# Designing a minibinder against a bacterial acyl carrier protein dehydratase

The target is a bacterial acyl carrier protein dehydratase.

Target sequence: MSALTLPLPAVELVPQRPPMLLVDELLEWQPGRALARAVVPAAGIWVDADSGVSAEYWIELVAQAMAAANGYDARRAGVAPGGGMLVGVDAFRLLCSPRPGATVLVELEKTFEFGAVKIIRGWVRSVSCKDDRPGDVDLAEVEIKVWEGDMTEEGR

Starting binder sequence: SEEIDEYLQILERFLKEAKDPEIRELIKDAIDLFNFYENNAKTEKSKEFIKLRMRYNIDYLKKYIQ

Predicted complex (target, then binder):
Amino acid sequence: MSALTLPLPAVELVPQRPPMLLVDELLEWQPGRALARAVVPAAGIWVDADSGVSAEYWIELVAQAMAAANGYDARRAGVAPGGGMLVGVDAFRLLCSPRPGATVLVELEKTFEFGAVKIIRGWVRSVSCKDDRPGDVDLAEVEIKVWEGDMTEEGR
Amino acid sequence: SEEIDEYLQILERFLKEAKDPEIRELIKDAIDLFNFYENNAKTEKSKEFIKLRMRYNIDYLKKYIQ
């Protein structure tokens, strides 16, 4: 009997599991907006010895945060979560590289919806980026295009 | 990579088989996304991510192909 009280662990909201699971918790949710929390990986498939965290990590992070928001919305409605497919990246900008192991916040906004097509904008911020002080530091901006079919599906 | 090329060939076959215009556009979008990822991948770990995403998209699209 999970409550709808946030925060909720992402494992309750999305089908991904390590090493593909990137989001820790959904922190806030409202129609068309959400906030999630994640920890930047220090090792594994997302981390290269020479270049650090893969650029594609940020895109997948935003996509999974959106999947968590969708899982929460489905739980609110008492239905199974709908399936969806990432079909495009309309924009991606890396502003600052966080340290591995940093905690990040992923803010989401649905900026367009027509039929099964949705466009989601994500902003990723950390408590600090190469700095001692706590505070919001913008790390990445991502805009993704998602298609959600008529069938109830899990995964992304 | 050979695996990425194989996945792209599967998507090209899906595009030839699909008749629904919306599904055809989704397949084109997926091909464009994966070419974008492949052209911009800088590490071997990025290639692993690309393969996982491609596999997921192929499995998802298969439901909407005949």

All structures and binding outcomes here are computed predictions, not measurements.

## Contacts along the target's strands

Trial 1 changes binder Asp29 to Pro. In the binder's second helix, the aspartate rests against target Val87 and forms a salt bridge with target Lys145. Checked in silico, the replacement looks like a downgrade in predicted binding. The variant has no reliable bound position, probably because proline lacks the backbone NH that a helix needs. The starting design remains the parent, the design on which the next trial builds.

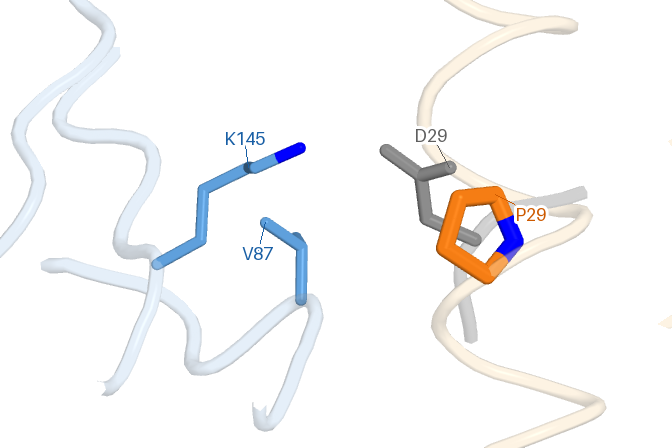
Binder Asp29 to Pro, with the old side chain in gray, the new one in orange, and target Val87 and Lys145 in blue. The close-ups each come from a single predicted structure, whose polar contacts are dashed; some don't hold up in repeat predictions, and the text doesn't count them.

Trial 2 changes Tyr56 to Glu in the binder's third helix. The tyrosine touches target Gly84 and Arg156 and hydrogen bonds to the Gly84 backbone. If this replacement is made, binding is predicted to be poorer, so it is set aside. No dependable complex emerges, which suggests that this parent relies on the ring or its hydrogen bond.

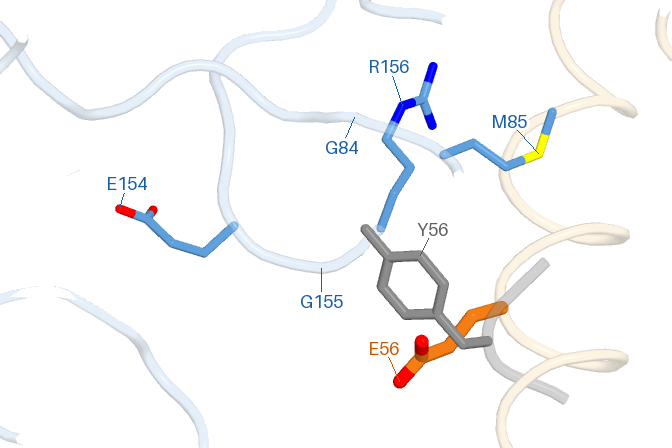
Binder Tyr56 to Glu, with target Gly84, Met85 and Arg156.

Trial 3 changes binder Tyr60 to Phe, one turn further along. The tyrosine lies against target Gly83, Gly84, Met85, Trp147 and Glu153, and hydrogen bonds to the backbones of Gly83 and Gly149. In this variant, the binder's modelled hold is about the same, and the parent stays. Phenylalanine loses the hydrogen bonds but still covers target Gly83, Gly84, Met85 and Trp147, so the ring seems to do most of the work.

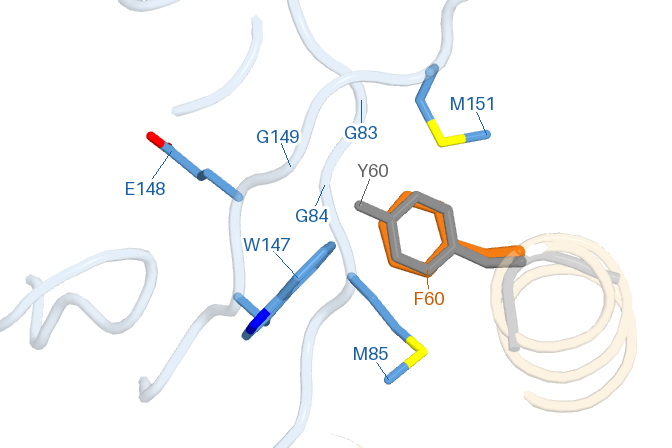
Binder Tyr60 to Phe, with target Gly83, Gly84, Met85, Trp147 and Gly149.

Trial 4 changes Tyr64 to Pro near the binder's C-terminus, where the tyrosine touches target Trp147 and Gly149. This binder is expected to bind less avidly than the parent and is dropped. Its placement is uncertain. Proline may unsettle the end of the third helix, although that effect cannot be separated from the loss of the ring.

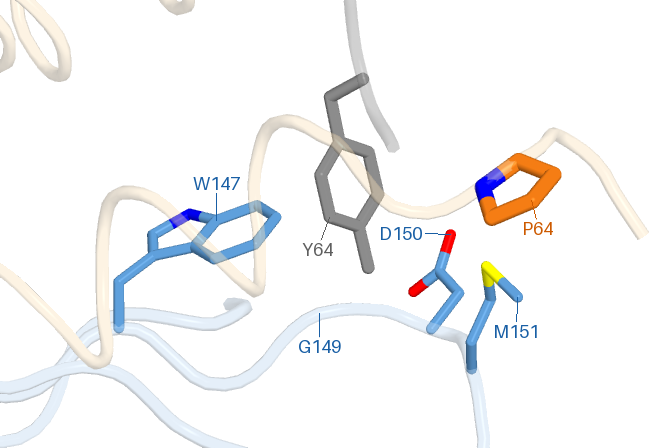
Binder Tyr64 to Pro, laid onto the parent's pose beside target Trp147 and Gly149.

Trial 5 changes Leu33 to Thr in the binder's second helix, where leucine meets target Leu86, Val87 and Gly88. In silico, this looks like a step down in predicted binding, and leucine stays. The variant cannot be placed with confidence. Threonine is shorter, more polar and less suited to a helix, so it probably covers this nonpolar strand poorly.

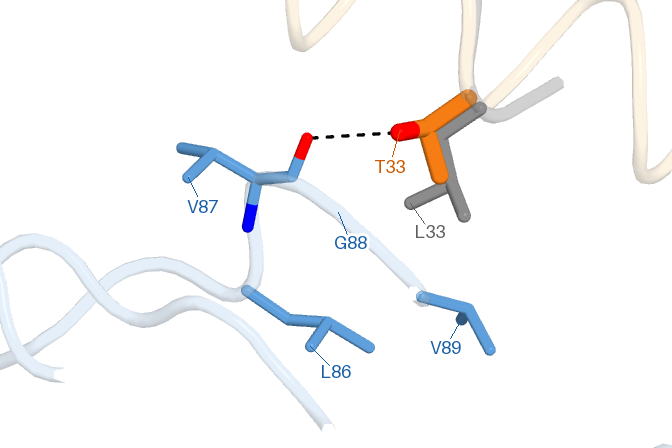
Binder Leu33 to Thr, with target Leu86, Val87, Gly88 and Val89.

## Around target Glu60 and the nearby strand

Trial 6 changes Phe49 to Tyr in the binder's third helix. The phenylalanine sits against target Trp46, Glu56 and Glu60. With this replacement, binding is predicted to be comparable, so the parent is retained. Tyrosine touches target Met20, Trp46 and Glu60 and hydrogen bonds to Glu60. Elsewhere, binder Lys42 reaches target Asp48, while binder Glu22 loses its hydrogen bond to target Trp147. The gains and losses may cancel.

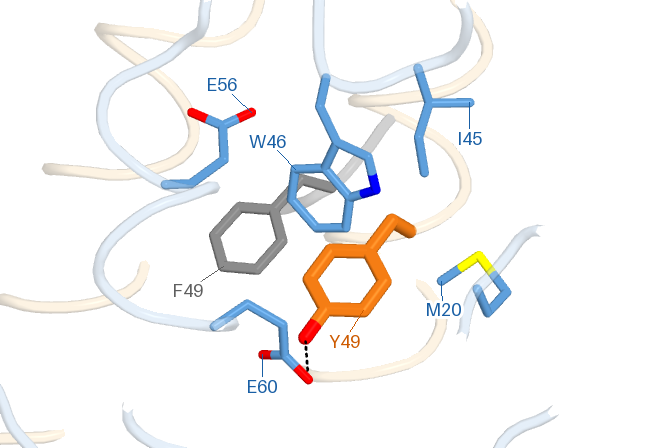
Binder Phe49 to Tyr, with target Met20, Trp46, Glu56 and Glu60.

Trial 7 changes binder Asn57 to Leu. From the third helix, the asparagine contacts target Met85 and hydrogen bonds to the backbone of target Leu86. The variant's computed hold on the target is far weaker, and it is discarded. No clear binding arrangement is found. Leucine is similar in size but has no amide, so it would probably leave that backbone without a polar partner.

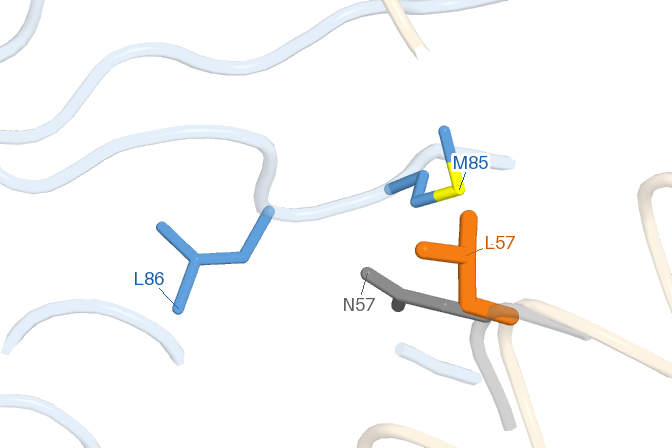
Binder Asn57 to Leu, laid onto the parent's pose beside target Met85 and Leu86.

Trial 8 changes binder Arg53 to Met, one turn earlier. The arginine forms a salt bridge with target Glu60 and leans on target Leu86. This binder is expected to bind far less avidly than the parent, so arginine stays. The model offers no trustworthy complex. Methionine keeps a long side chain but has no charge, which points to the salt bridge as the important loss.

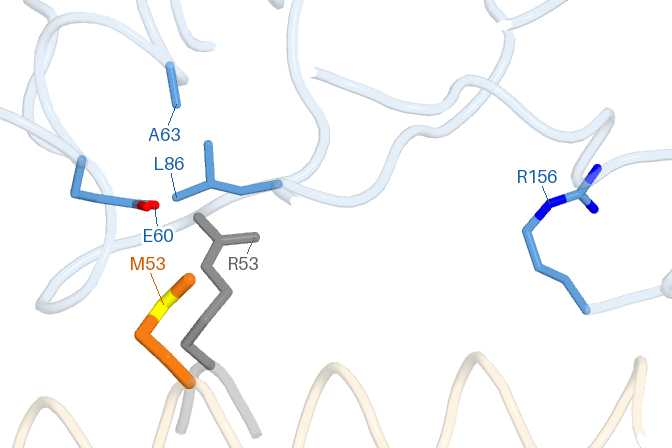
Binder Arg53 to Met, with target Glu60, Ala63 and Leu86.

Trial 9 changes binder Asp29 to Leu, at the position that touches target Val87 and pairs with target Lys145. Checked in silico, it looks like a wash for predicted binding and is not carried forward. Leucine keeps the Val87 contact without the salt bridge. That charge pair appears dispensable here, supporting the idea that proline's problem lies in the backbone.

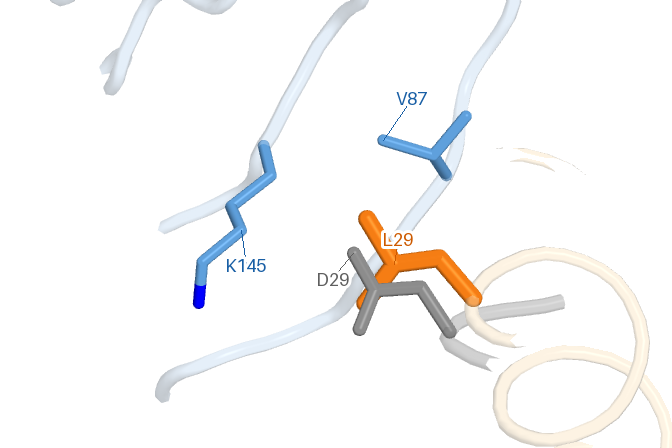
Binder Asp29 to Leu, with target Val87 and Lys145.

Trial 10 changes Leu61 to Ile in the binder's third helix, where leucine touches target Met85. If this replacement is made, binding is expected to be comparable, and the parent stands. Isoleucine also reaches Met85. Binder Leu26 gains contact with that methionine and binder Tyr37 hydrogen bonds to target Glu60, while binder Tyr64 leaves target Trp147. This interface seems able to absorb the altered branching.

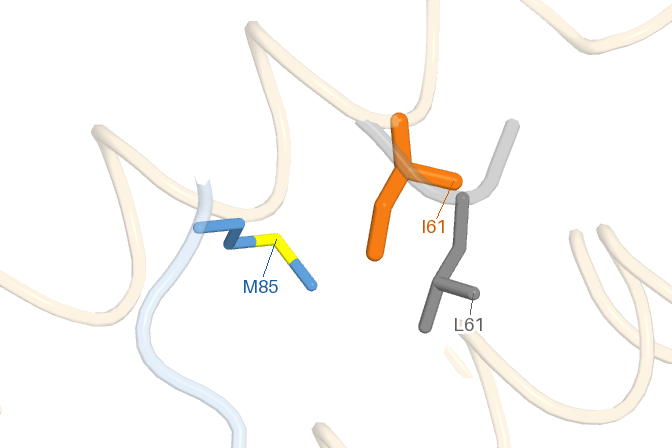
Binder Leu61 to Ile, with target Met85.

## The target's loops and acidic patch

Trial 11 changes binder Phe49 to Arg, replacing the ring that lies against target Trp46, Glu56 and Glu60. In this variant, the binder's predicted hold is stronger, and it becomes the parent. Arginine forms salt bridges with target Asp48 and Glu56, hydrogen bonds to target Ser54 and the Ile45 backbone, and still touches Trp46. A long, positive hydrogen bond donor probably suits this acidic patch better than either aromatic ring. Among other shifts, binder Tyr64 gains a hydrogen bond to the backbone of target Asp150.

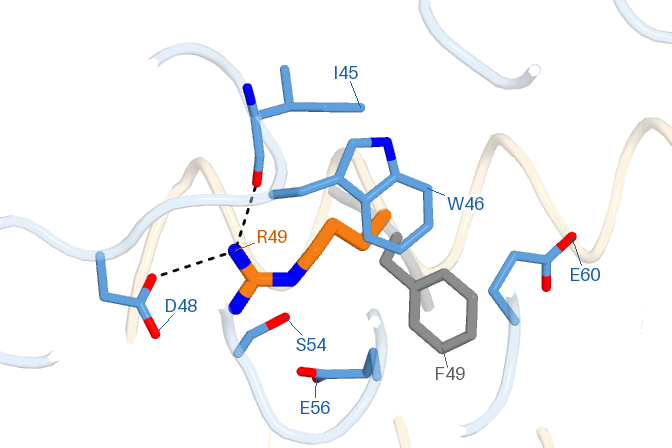
Binder Phe49 to Arg, with target Ile45, Trp46, Asp48, Ser54 and Glu56.

Trial 12 changes binder Tyr56 to Glu, now with Arg49 present. Here the tyrosine touches target Gln16 and hydrogen bonds to the backbone of target Gly84. This binder is expected to bind far more avidly than the parent and takes its place. The glutamate hydrogen bonds to target Gln16 and rests against Gln16 and Met20. Binder Arg53 settles against target Glu60, while binder Tyr60 and Tyr64 lose their hydrogen bonds to target Gly83 and Asp150, respectively.

A slimmer, flexible side chain may let the helix seat better. The same replacement is unfavorable in trial 2, and the parents differ only at position 49, so its value depends on that residue. The contacts do not fully explain why.

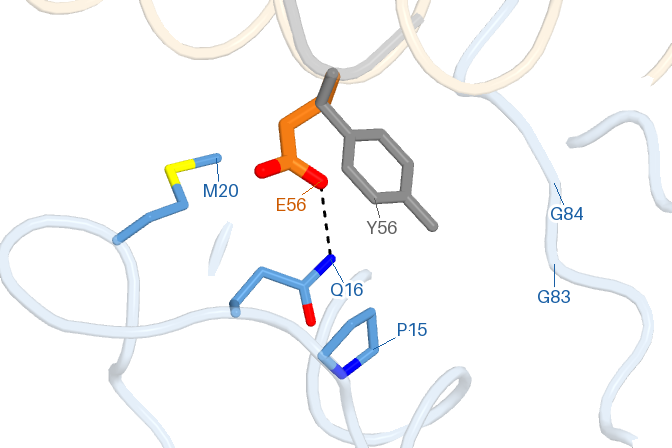
Binder Tyr56 to Glu, with target Gln16, Met20 and Gly84.

## The binder's third helix across the site

Trial 13 changes binder Asn57 to Leu in the new parent, where asparagine still touches target Met85 and bonds to the Leu86 backbone. In silico, this looks like a large downgrade in predicted binding, and it is rejected. Again there is no convincing bound position, suggesting that the new contacts elsewhere cannot compensate for the missing amide.

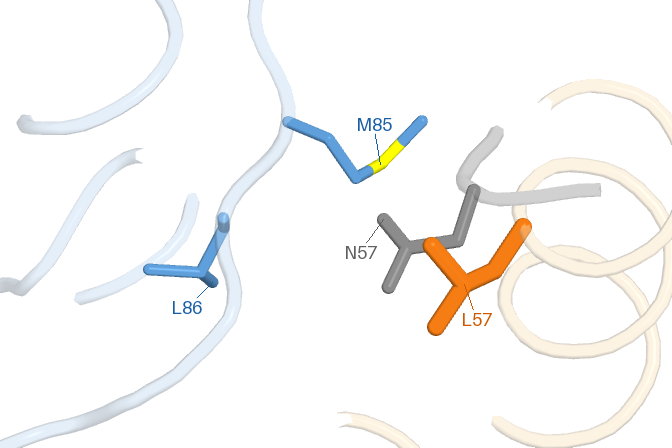
Binder Asn57 to Leu, with target Met85 and Leu86.

Trial 14 changes binder Tyr60 to Phe. The tyrosine now contacts target Gly83, Gly84, Met85, Trp147 and Met151 and hydrogen bonds to the Gly149 backbone. With this replacement, binding is predicted to be better, and the variant becomes the parent. Phenylalanine lies against target Gly83, Gly84, Met85, Trp147 and Gly149. With the Gly83 hydrogen bond already gone, the hydroxyl may no longer repay the cost of shedding its water, which would explain the difference from trial 3.

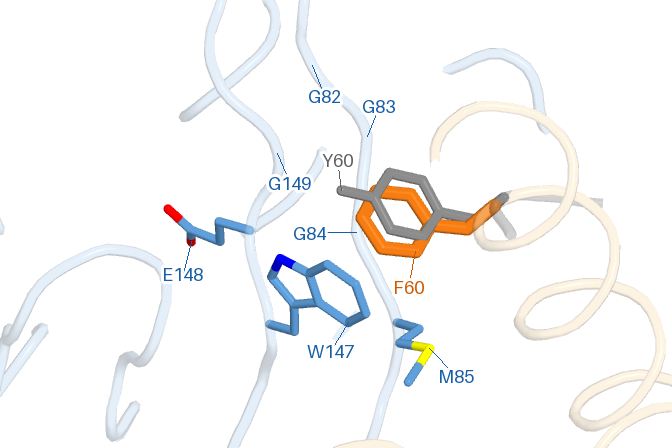
Binder Tyr60 to Phe, with target Gly83, Gly84, Met85, Trp147 and Gly149.

Trial 15 changes binder Glu56 to Met. The glutamate touches target Gln16 and Met20 and hydrogen bonds to Gln16. The variant's modelled hold is essentially unchanged, so glutamate stays. Methionine reaches the same residues without the hydrogen bond, implying that shape and flexibility matter more here than charge.

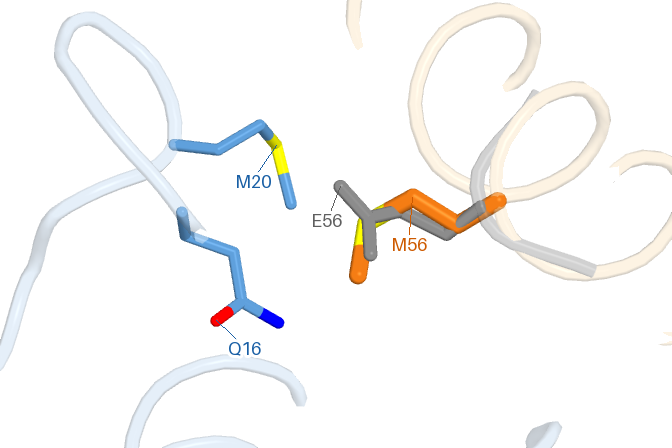
Binder Glu56 to Met, with target Gln16 and Met20.

Trial 16 changes binder Asn57 to Met, at the contact with target Met85 and the Leu86 backbone. This binder is predicted to bind far less avidly than the parent and is not kept. Its position on the target is unresolved. A flexible nonpolar chain apparently cannot stand in for the amide's hydrogen bond, just as a branched one cannot.

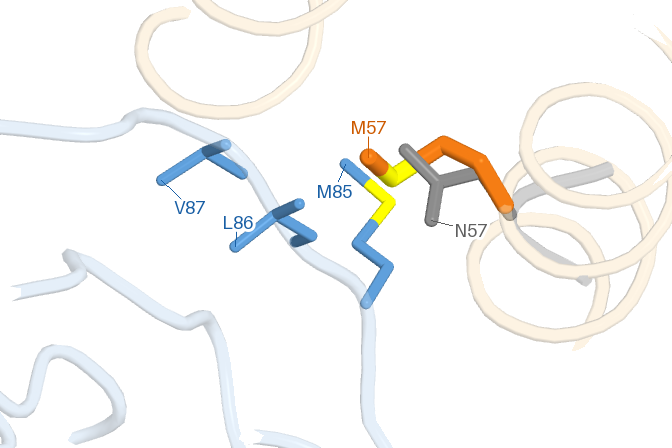
Binder Asn57 to Met, laid onto the parent's pose beside target Met85, Leu86 and Val87.

Trial 17 changes binder Arg53 to Ser. The arginine lies along target Glu60 and Leu86 and pairs with the charge of Glu60. Checked in silico, this looks like a major loss of predicted binding, and the parent stays. Serine makes no lasting contact with the target, and binder Asn57 loses its bond to target Leu86. Binder Glu56 now sits close to target Glu60, so repulsion between the acids may add to the cost.

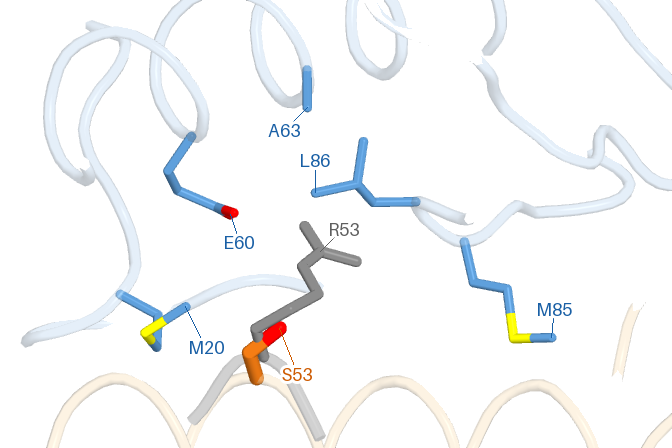
Binder Arg53 to Ser, with target Met20, Glu60 and Leu86.

Trial 18 changes binder Arg53 to Asn, again at the contact with target Glu60 and Leu86. If this replacement is made, binding is expected to be far poorer, so arginine is retained. Asparagine only grazes target Met20 and Glu60, and binder Ser46 loses its hydrogen bond to target Glu56. Neither polarity alone nor methionine's length seems to substitute for a positive charge that reaches Glu60.

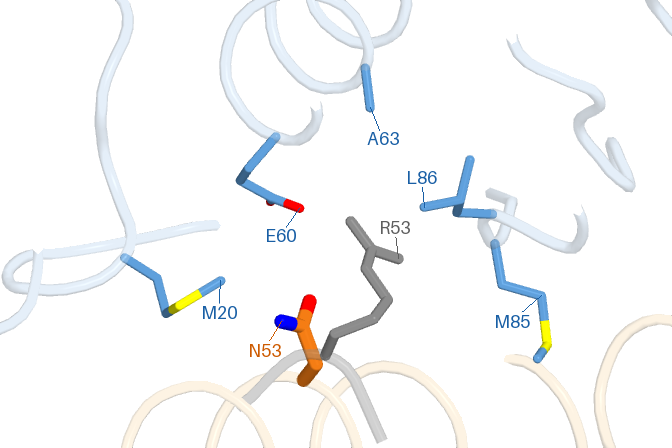
Binder Arg53 to Asn, with target Met20, Glu60 and Leu86.

Trial 19 changes binder Leu61 to Ile. In this parent, leucine touches target Trp147 as well as Met85. The variant's computed hold is far weaker, and leucine stays. Isoleucine reaches only Met85. Binder Leu26 shifts from target Val87 and Val117 to Met85, and binder Asp29 loses its salt bridge with target Lys145. Branching near the backbone, tolerated in trial 10, may now disturb how both helices sit.

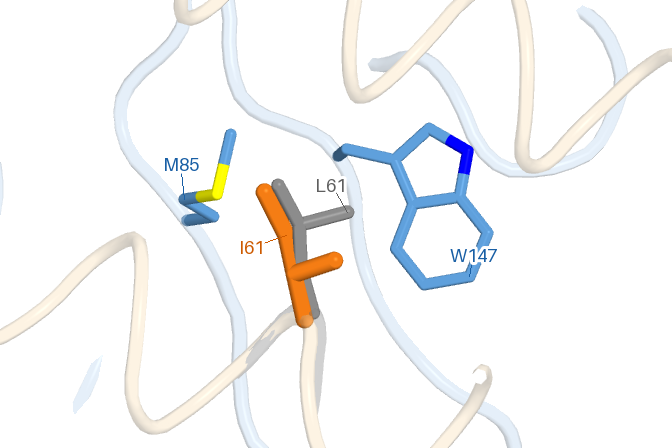
Binder Leu61 to Ile, with target Met85 and Trp147.

## The whole interface

The best design comes from trial 14 and carries Phe49 to Arg, Tyr56 to Glu and Tyr60 to Phe. It is predicted to bind far better than the starting design, with a confidently modelled interface.

Final binder sequence: SEEIDEYLQILERFLKEAKDPEIRELIKDAIDLFNFYENNAKTEKSKERIKLRMRENIDFLKKYIQ

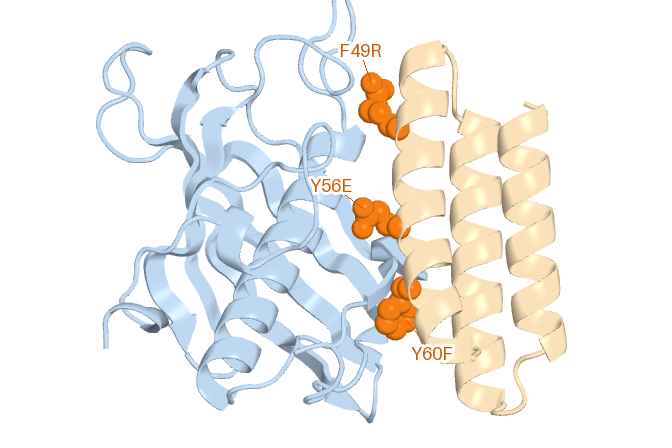
The final complex, with the target in pale blue, the binder in pale orange and the side chains that differ from the start as orange spheres.

The predictions favor a binder whose third helix carries precise polar contacts. Binder Arg49 engages the acidic patch at target Asp48 and Glu56, binder Arg53 pairs with target Glu60, and binder Asn57 bonds to the backbone of target Leu86. Every replacement tried at binder positions 53 and 57 brings a large predicted loss.

Around these anchors, the predictions favor well-fitted packing. Once Arg49 is present, binder position 56 suits a flexible glutamate or methionine against target Gln16 and Met20. Binder Phe60 and Leu61 cover target Met85 and Trp147. On the second helix, binder Leu33 covers target Leu86, while position 29 accepts either aspartate or leucine in the starting design.

The predictions argue against proline at binder positions 29 and 64, threonine at 33, uncharged residues at 53, nonpolar residues at 57 and, in the final design, isoleucine at 61. Preferences at binder positions 56, 60 and 61 shift with the parent, so replacements there are worth checking again whenever another part of the helix changes.